A nanobody against an actinomycete NAD-binding protein

A surface made of small alanine and glycine residues, scattered larger nonpolar side chains and several lysines poses a mixed problem. A binder has to cover the nonpolar parts closely while accommodating the charged and polar groups among them. Such a site, formed by helices and loops of an NAD-binding protein from Actinomycetes, was the target for a nanobody of 118 residues. Structures and outcomes alike came from computation, with no assay behind them.

Target sequence, possibly one domain of the protein: MDAATGKLLANLALGVTLQGLVEALRLGRANGLDAAAVLGLLEGTGLGAIAGMKGPSITDGTFGDTQFSADLLAKDARLMLRSTPDPLPAVTALLQSLTEAQRAGAGDDDIAVVTRPELG

Starting nanobody: QVQLQESGGGLVQAGGSLRLSCAASGYTGRFYMEGWYRQAPGKEREFVAAIIMGIFAFYADSVKGRFTISRDNAKNTVYLQMNSLKPEDTAVYYCAAAKTAGDEYDYWGQGTQVTVSS

The predicted pose of the binder on its target:
Amino acid sequence: MDAATGKLLANLALGVTLQGLVEALRLGRANGLDAAAVLGLLEGTGLGAIAGMKGPSITDGTFGDTQFSADLLAKDARLMLRSTPDPLPAVTALLQSLTEAQRAGAGDDDIAVVTRPELG
Amino acid sequence: QVQLQESGGGLVQAGGSLRLSCAASGYTGRFYMEGWYRQAPGKEREFVAAIIMGIFAFYADSVKGRFTISRDNAKNTVYLQMNSLKPEDTAVYYCAAAKTAGDEYDYWGQGTQVTVSS
Repeated sequence: MDAATGKLLANLALGVTLQGLVEALRLGRANGLDAAAVLGLLEGTGLGAIAGMKGPSITDGTFGDTQFSADLLAKDARLMLRSTPDPLPAVTALLQSLTEAQRAGAGDDDIAVVTRPELG
Repeated sequence: QVQLQESGGGLVQAGGSLRLSCAASGYTGRFYMEGWYRQAPGKEREFVAAIIMGIFAFYADSVKGRFTISRDNAKNTVYLQMNSLKPEDTAVYYCAAAKTAGDEYDYWGQGTQVTVSS
């Protein structure tokens, strides 16, 4: 197994947990919680790391200090989907969120931008 | 200016352990990816381990289960814990870091020698 496969799986883990954060924020908003409350509740859970990592950007509503672009993760998500004939439902959901960010003109923004529709 | 400095290399008997450190200076932000590579005499530099966002680690098959990459955010330092060392692990070990996602690392350390005697 080479480094490229390891990197792709690590980026899958990053992306899927980010999609989990999107859905947690969505669920929280539907139940009267703002983003700060949701991020606080996720501390210590399996989403705690991504919540902590992206929390400042989410709280500030700023996504232009790009570490990993939405365009690039969308490219990787498509590669993940091409890398197996079996369905990857979580990756498909992630790609949908990334595509919506791209259509909104945010392809050059950090991947955390996929949370923006839930902020408000 | 960002600089990476490796430490912790040395001579160790087969079956032994070492911990390599890679301290970053001149940058206080988060790296997207940090990694360890190694090069033995007469061979190409090869991947050993990497960590994405300080969380998601992955390894070469030859070291999986024996080596562990980790990050201490407070010290801005990445570690490579090397257990059950074998003579074939003998190499110069380099750390590398990328500020943003892409195909290439932005910074490389100067390397630290690890020698595993039988």

Numbering runs sequentially along each chain rather than by an antibody scheme, and residues belong to the binder unless marked as the target's. In the starting model, CDR2 lay along the target's first helix, while CDR1 and CDR3 met the target loop containing Q67 and F68. Each step altered the best design so far and was compared with it.

The first step, G102->P in CDR3, left predicted binding about the same and was not kept. The glycine backbone had hydrogen-bonded to target K7. Proline lost that bond but rested against target L72, and R30 gained contact with target M53, so the gains may have offset the loss.

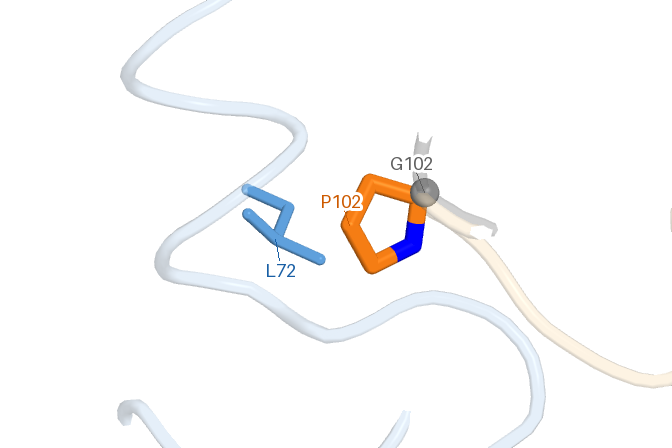
G102->P beside target L72, with the old side chain gray, the new one orange and target residues blue. Here and below, any dashes link polar atoms that lie close in one sampled model; a bond that most other predictions lack is treated as absent in the text.

With Y32->T in CDR1, the design ranked far lower. The tyrosine had hydrogen-bonded to target N11 and lain against target Q67 and F68. The variant could not be placed reliably on the target. Threonine also has a hydroxyl, but is probably too short to span helix and loop.

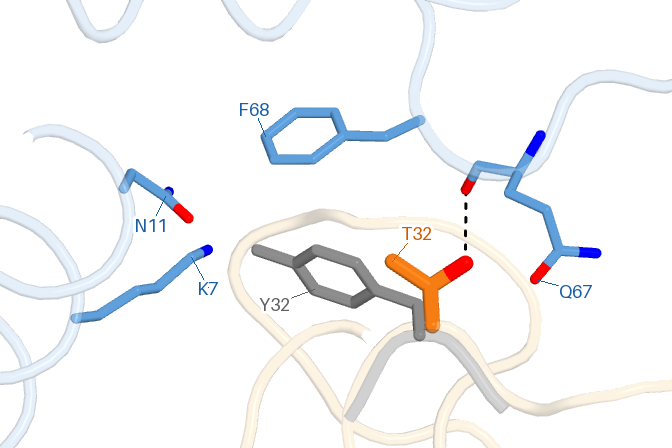
Y32->T with target K7, N11, Q67 and F68.

Y32->R in CDR1, combined with I55->V, F56->M and F58->P in CDR2, made predicted binding much weaker. Besides the contacts of Y32, this put at risk those of I55 with target A49 and M53, and those of both phenylalanines along the target's first helix. No dependable binding geometry emerged, and the blame cannot be assigned to one substitution.

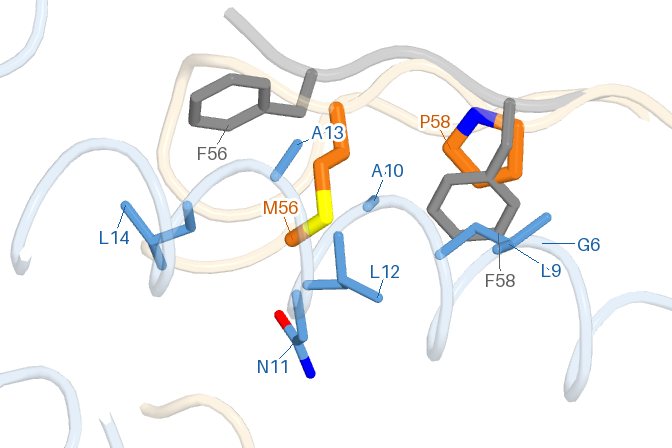
F56->M and F58->P, laid onto the earlier design's pose, with target G6, A10, A13 and L14.

The next step joined F31->G and Y32->F in CDR1 with I52->V and F58->M in CDR2, and scored far below the starting design. F31 had only grazed target Q67, whereas I52 and F58 had both covered target A10. The set removed bulk and the hydroxyl that had bonded to target N11, but the modelled complex was too uncertain to show which loss mattered.

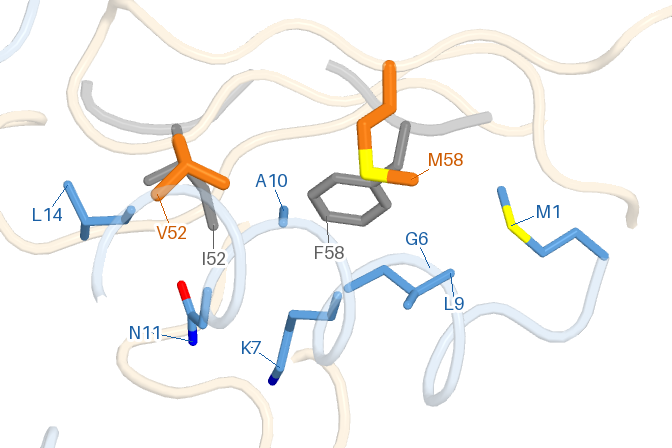
F58->M and I52->V with target G6, K7, A10 and N11.

F58->L alone was expected to give a weaker binder. The ring had covered target A3, G6, K7 and A10, while leucine reached only target G6. Framework residues F47 and D61 also lost their packing on target A3 and M1, and binder M53 left target F68. A broad ring seems to suit this stretch, where small residues leave the helix surface exposed.

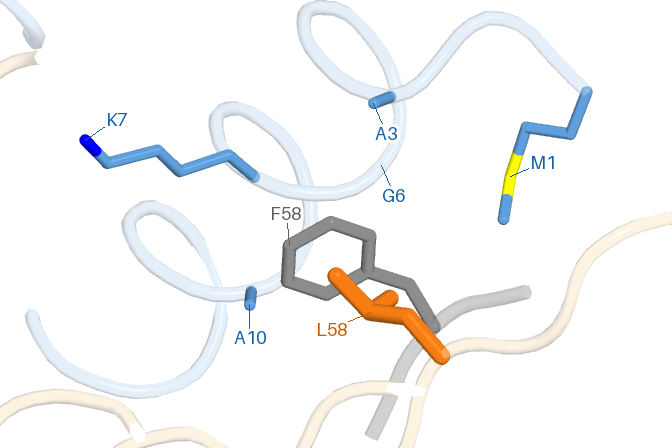
F58->L with target A3, G6, K7 and A10.

Predicted binding became much weaker when R30->W, F31->I and M33->G in CDR1 were combined with T100->I in CDR3. R30 had made a backbone hydrogen bond to target Q67, which T100 also touched and F31 brushed, and M33 had leaned on target K7. With no trustworthy model of the complex, the effects could not be separated.

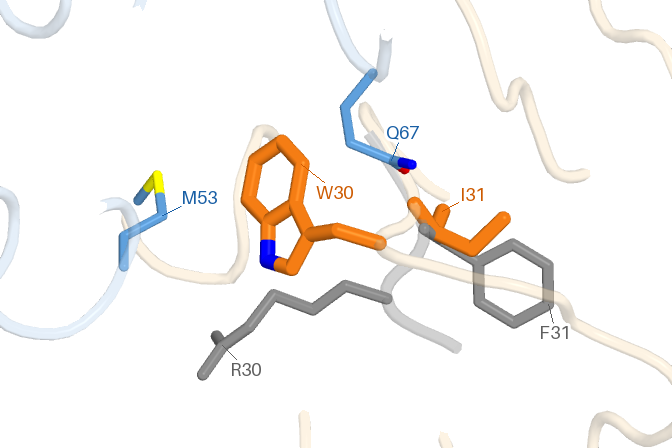
R30->W and F31->I with target M53 and Q67.

After F58->Y, predicted binding was stronger, and this variant became the best design so far. Tyrosine covered target A3, G6, K7 and A10, just as phenylalanine had. Its hydroxyl made no identified hydrogen bond, so the contacts do not explain the gain.

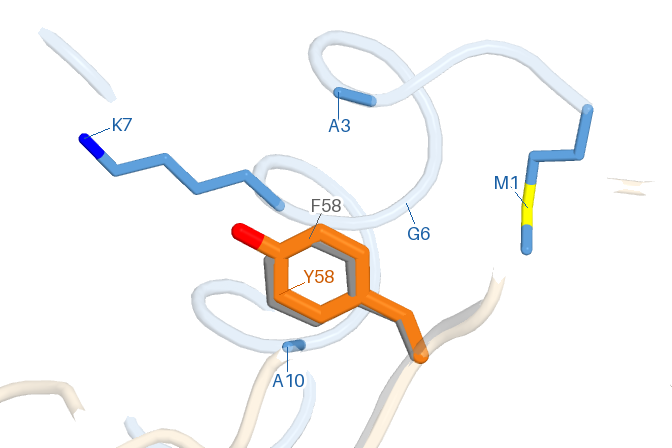
F58->Y with target A3, G6, K7 and A10.

F56->L, tried on the design carrying Y58, ranked lower. Phenylalanine had stretched across target A10, A13 and L14, and leucine retained only target A10. The smaller, branched side chain apparently covered this nonpolar patch less well.

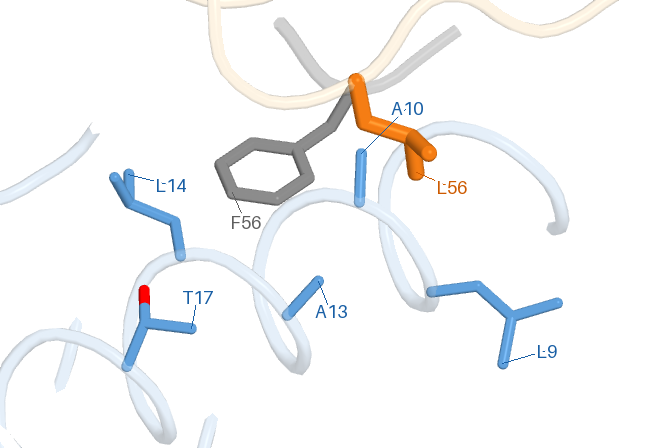
F56->L with target A10, A13 and L14.

Y32->W in CDR1, together with F56->W, Y58->T and Y59->F in CDR2, scored far below the best design so far. Y59 had hardly reached target M1, but the other residues had lain against the target's first helix, with Y32 also meeting target Q67 and F68. The variant found no convincing placement. Losing the ring at 58 was a plausible cause, though either tryptophan might also have crowded the interface.

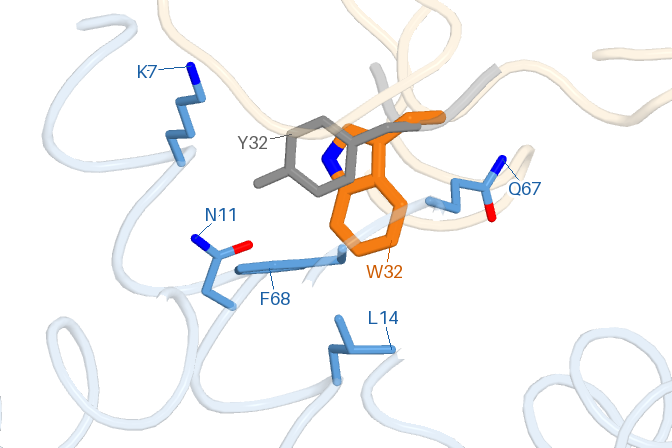
Y32->W with target K7, N11, Q67 and F68.

The single substitution Y58->D was expected to give a much weaker binder. The ring's contacts with target A3, G6, K7 and A10 gave way to an unreliable model. Although a lysine lay nearby, a short carboxylate was probably a poor cover for a largely nonpolar surface, since burying a charge means stripping away its water.

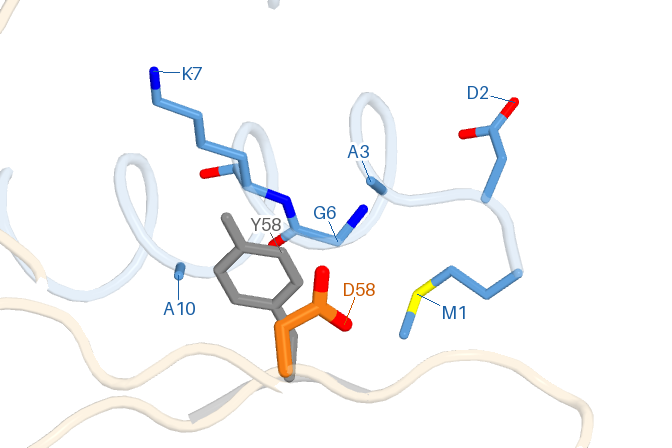
Y58->D, laid onto the earlier design's pose, with target A3, G6, K7 and A10.

Y32->R on its own ranked about level and was set aside. Arginine gave up the hydrogen bond to target N11 and packing on target K7 and Q67, kept target F68 and reached target L72. Its positive charge sat near that of target K7. Elsewhere, R30 and A101 lost their backbone hydrogen bonds to target Q67, and I52 gained contact with target N11. The long side chain seemed able to stand in for the ring, with gains and costs roughly balanced.

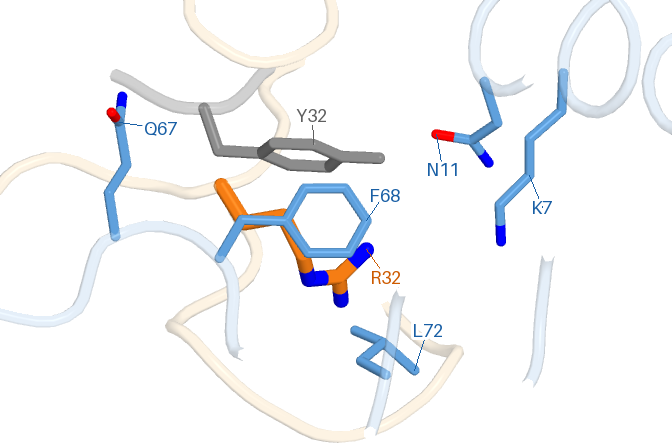
Y32->R with target K7, N11, Q67, F68 and L72.

M53->I in CDR2 made little difference to predicted binding and was not retained. Isoleucine still touched target L14 and M53 but no longer target Q67 or F68, and I55 drew away from target M53. This suggested that the position tolerated a shorter nonpolar side chain.

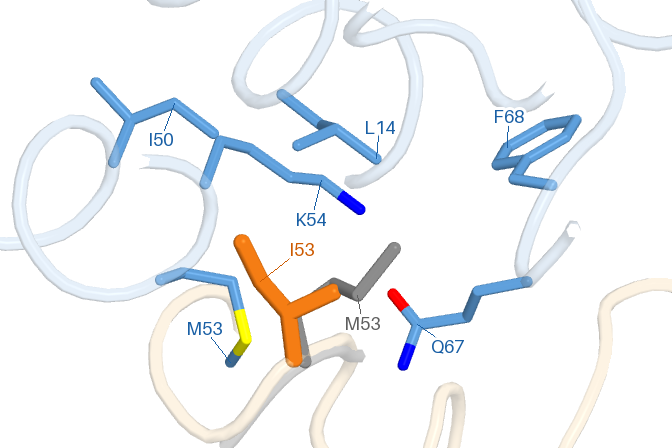
Binder M53->I with target L14, M53, Q67 and F68.

With F56->M, predicted binding was weaker. Methionine touched the same target residues as phenylalanine, A10, A13 and L14, so lost partners cannot explain the result. Taken with the leucine variant, it suggested that a flat, rigid ring fitted here better than an aliphatic chain.

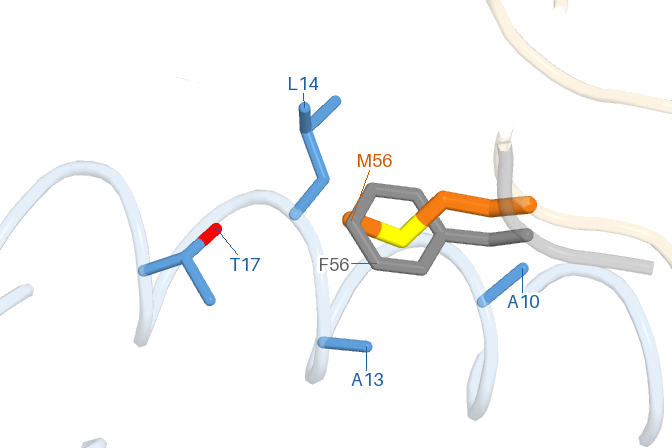
F56->M with target A10, A13 and L14.

Y59->W scored about even with the best design so far, which stayed in place. Both side chains only skimmed target M1, so the larger ring at this edge of CDR2 apparently found little more to cover.

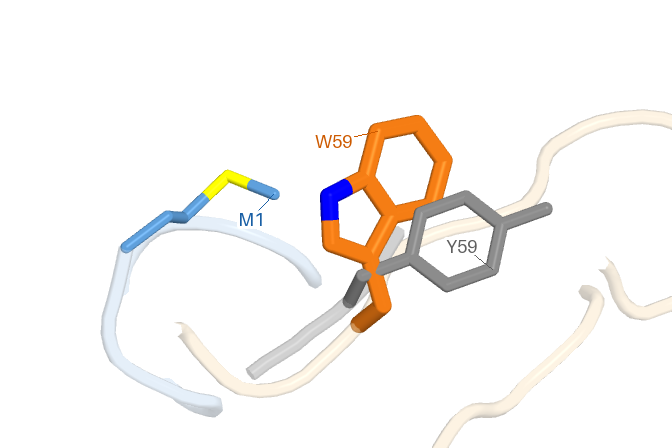
Y59->W beside target M1.

A step combining M33->E in CDR1, M53->I and F56->Y in CDR2, and A101->G in CDR3 ranked higher, and all four were carried forward. Glutamate kept the packing on target K7 and added a salt bridge to it. Tyrosine preserved the ring's contacts with target A10, A13 and L14 and added a hydrogen bond to target T17. I53 touched target L14 and Q67, while G101 lost alanine's packing on target F68 and its backbone bond to target Q67. R30 also lost its backbone bond to that glutamine and lay near the like charge of target K54. The new polar pairings may have outweighed the losses, but neither was tested alone.

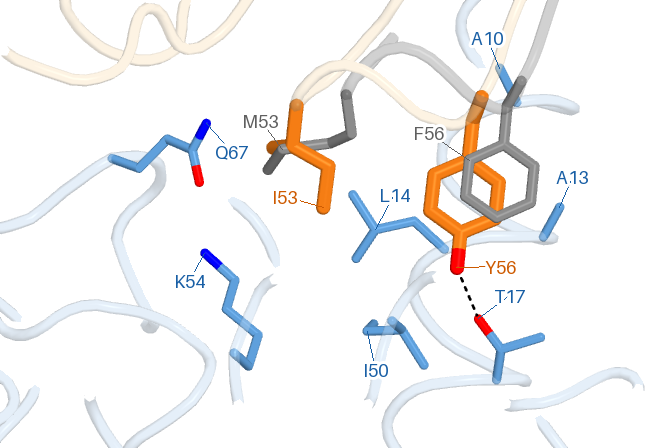
Binder M53->I and F56->Y with target A10, A13, L14, T17 and Q67.

The reversal Y58->F made predicted binding much weaker in this background. Phenylalanine still covered target A3, G6, K7 and A10, and the shifts elsewhere included added packing by Y32, I52 and I53. The contacts again offered no explanation, but both comparisons favored tyrosine.

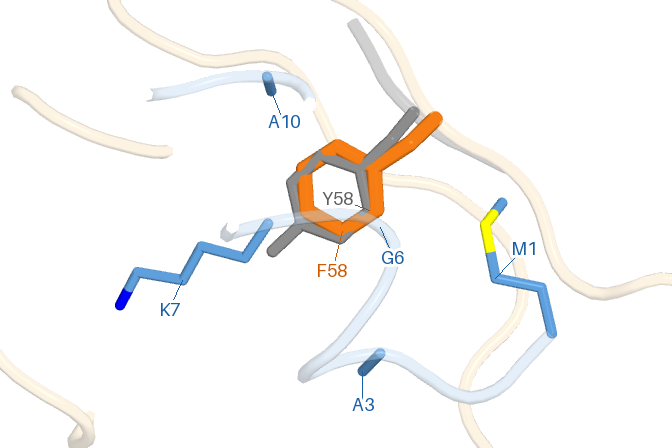
Y58->F with target A3, G6, K7 and A10.

Y58->R also ranked far lower. The tyrosine had lain over target A3, G6, K7 and A10, and the arginine variant could not be positioned with any certainty. A flexible, charged chain probably replaced the ring poorly, and repulsion from target K7 may have added to the cost.

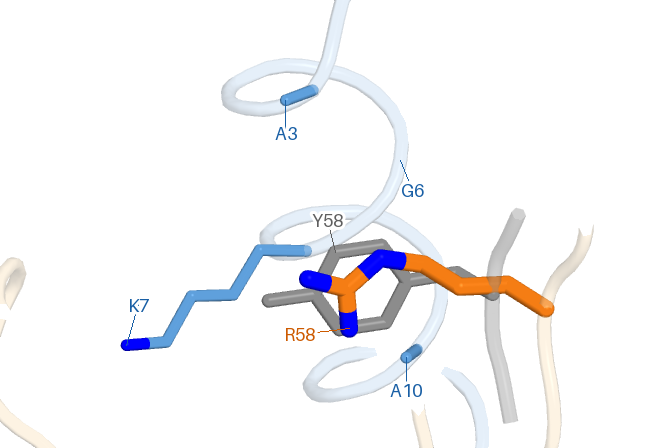
Y58->R with target A3, G6, K7 and A10.

Y32->R, tried again on the design now carrying E33, was expected to give a stronger binder and was kept. As before, arginine lost the hydrogen bond to target N11, lay against target F68 and L72, and came close to target K7. G102 lost its backbone bond to that lysine, while I52 gained contact with target A10 and F68, and I53 with target F68. The neighboring E33 may have eased the repulsion between the positive charges. However, the background differed from that of the earlier single substitution at four positions, so this remained an inference.

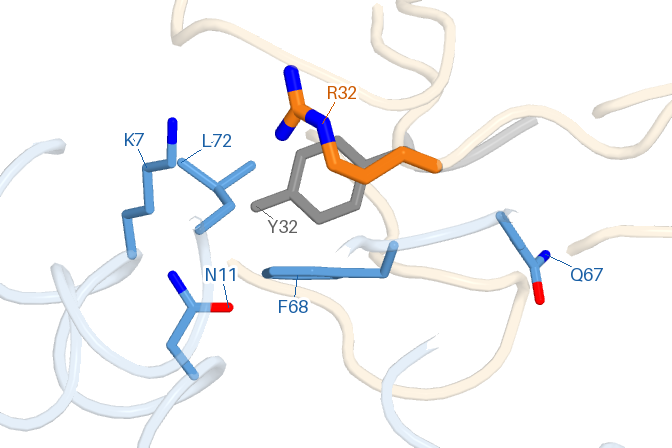
Y32->R with target K7, N11, Q67, F68 and L72.

A57->D and Y58->H in CDR2, with G102->K and D103->G in CDR3, scored far below the best design so far. A57 and G102 had made only glancing contact with target A10 and L72, respectively. Y58 had covered target G6, K7 and A10, and D103 had formed a salt bridge with target K75. Losing either of these interactions could have hurt, but no credible complex was obtained to distinguish them.

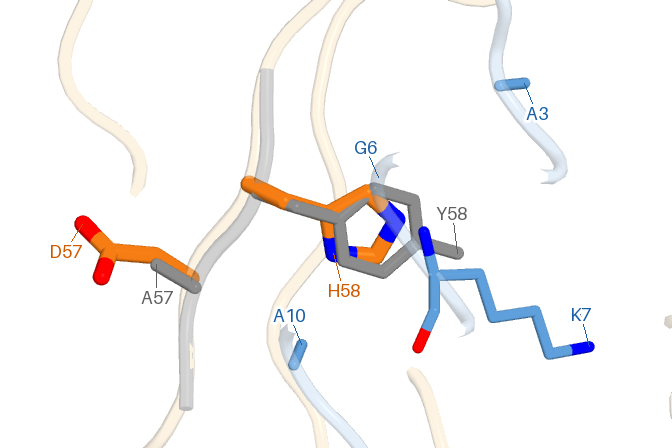
Y58->H and A57->D with target A3, G6, K7 and A10.

The best design overall carried Y32->R, M33->E, M53->I, F56->Y, F58->Y and A101->G. It ranked far higher than the start, and its interface was predicted with confidence.

Final nanobody: QVQLQESGGGLVQAGGSLRLSCAASGYTGRFREEGWYRQAPGKEREFVAAIIIGIYAYYADSVKGRFTISRDNAKNTVYLQMNSLKPEDTAVYYCAAAKTGGDEYDYWGQGTQVTVSS

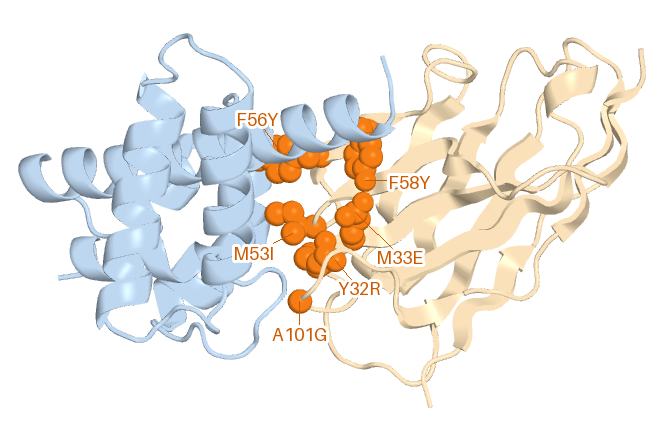
The whole final complex, with the target pale blue, the binder pale orange and side chains that differ from the start as orange spheres.

Above all, the predictions favored aromatic rings along the target's first helix. Position 58 did best with tyrosine over target G6, K7 and A10. Position 56 favored a ring over target A10, A13 and L14, with tyrosine also reaching target T17. Isoleucines at 52, 53 and 55 covered the adjoining nonpolar surface, including target A49, M53 and F68. Position 32 favored a long or large side chain against target F68, with arginine preferred in the design carrying E33. The acids E33 and D103 paired with target K7 and K75, though their separate contributions were untested. The predictions argued against leucine or a charged residue at 58, leucine or methionine at 56, and a short side chain such as threonine at 32.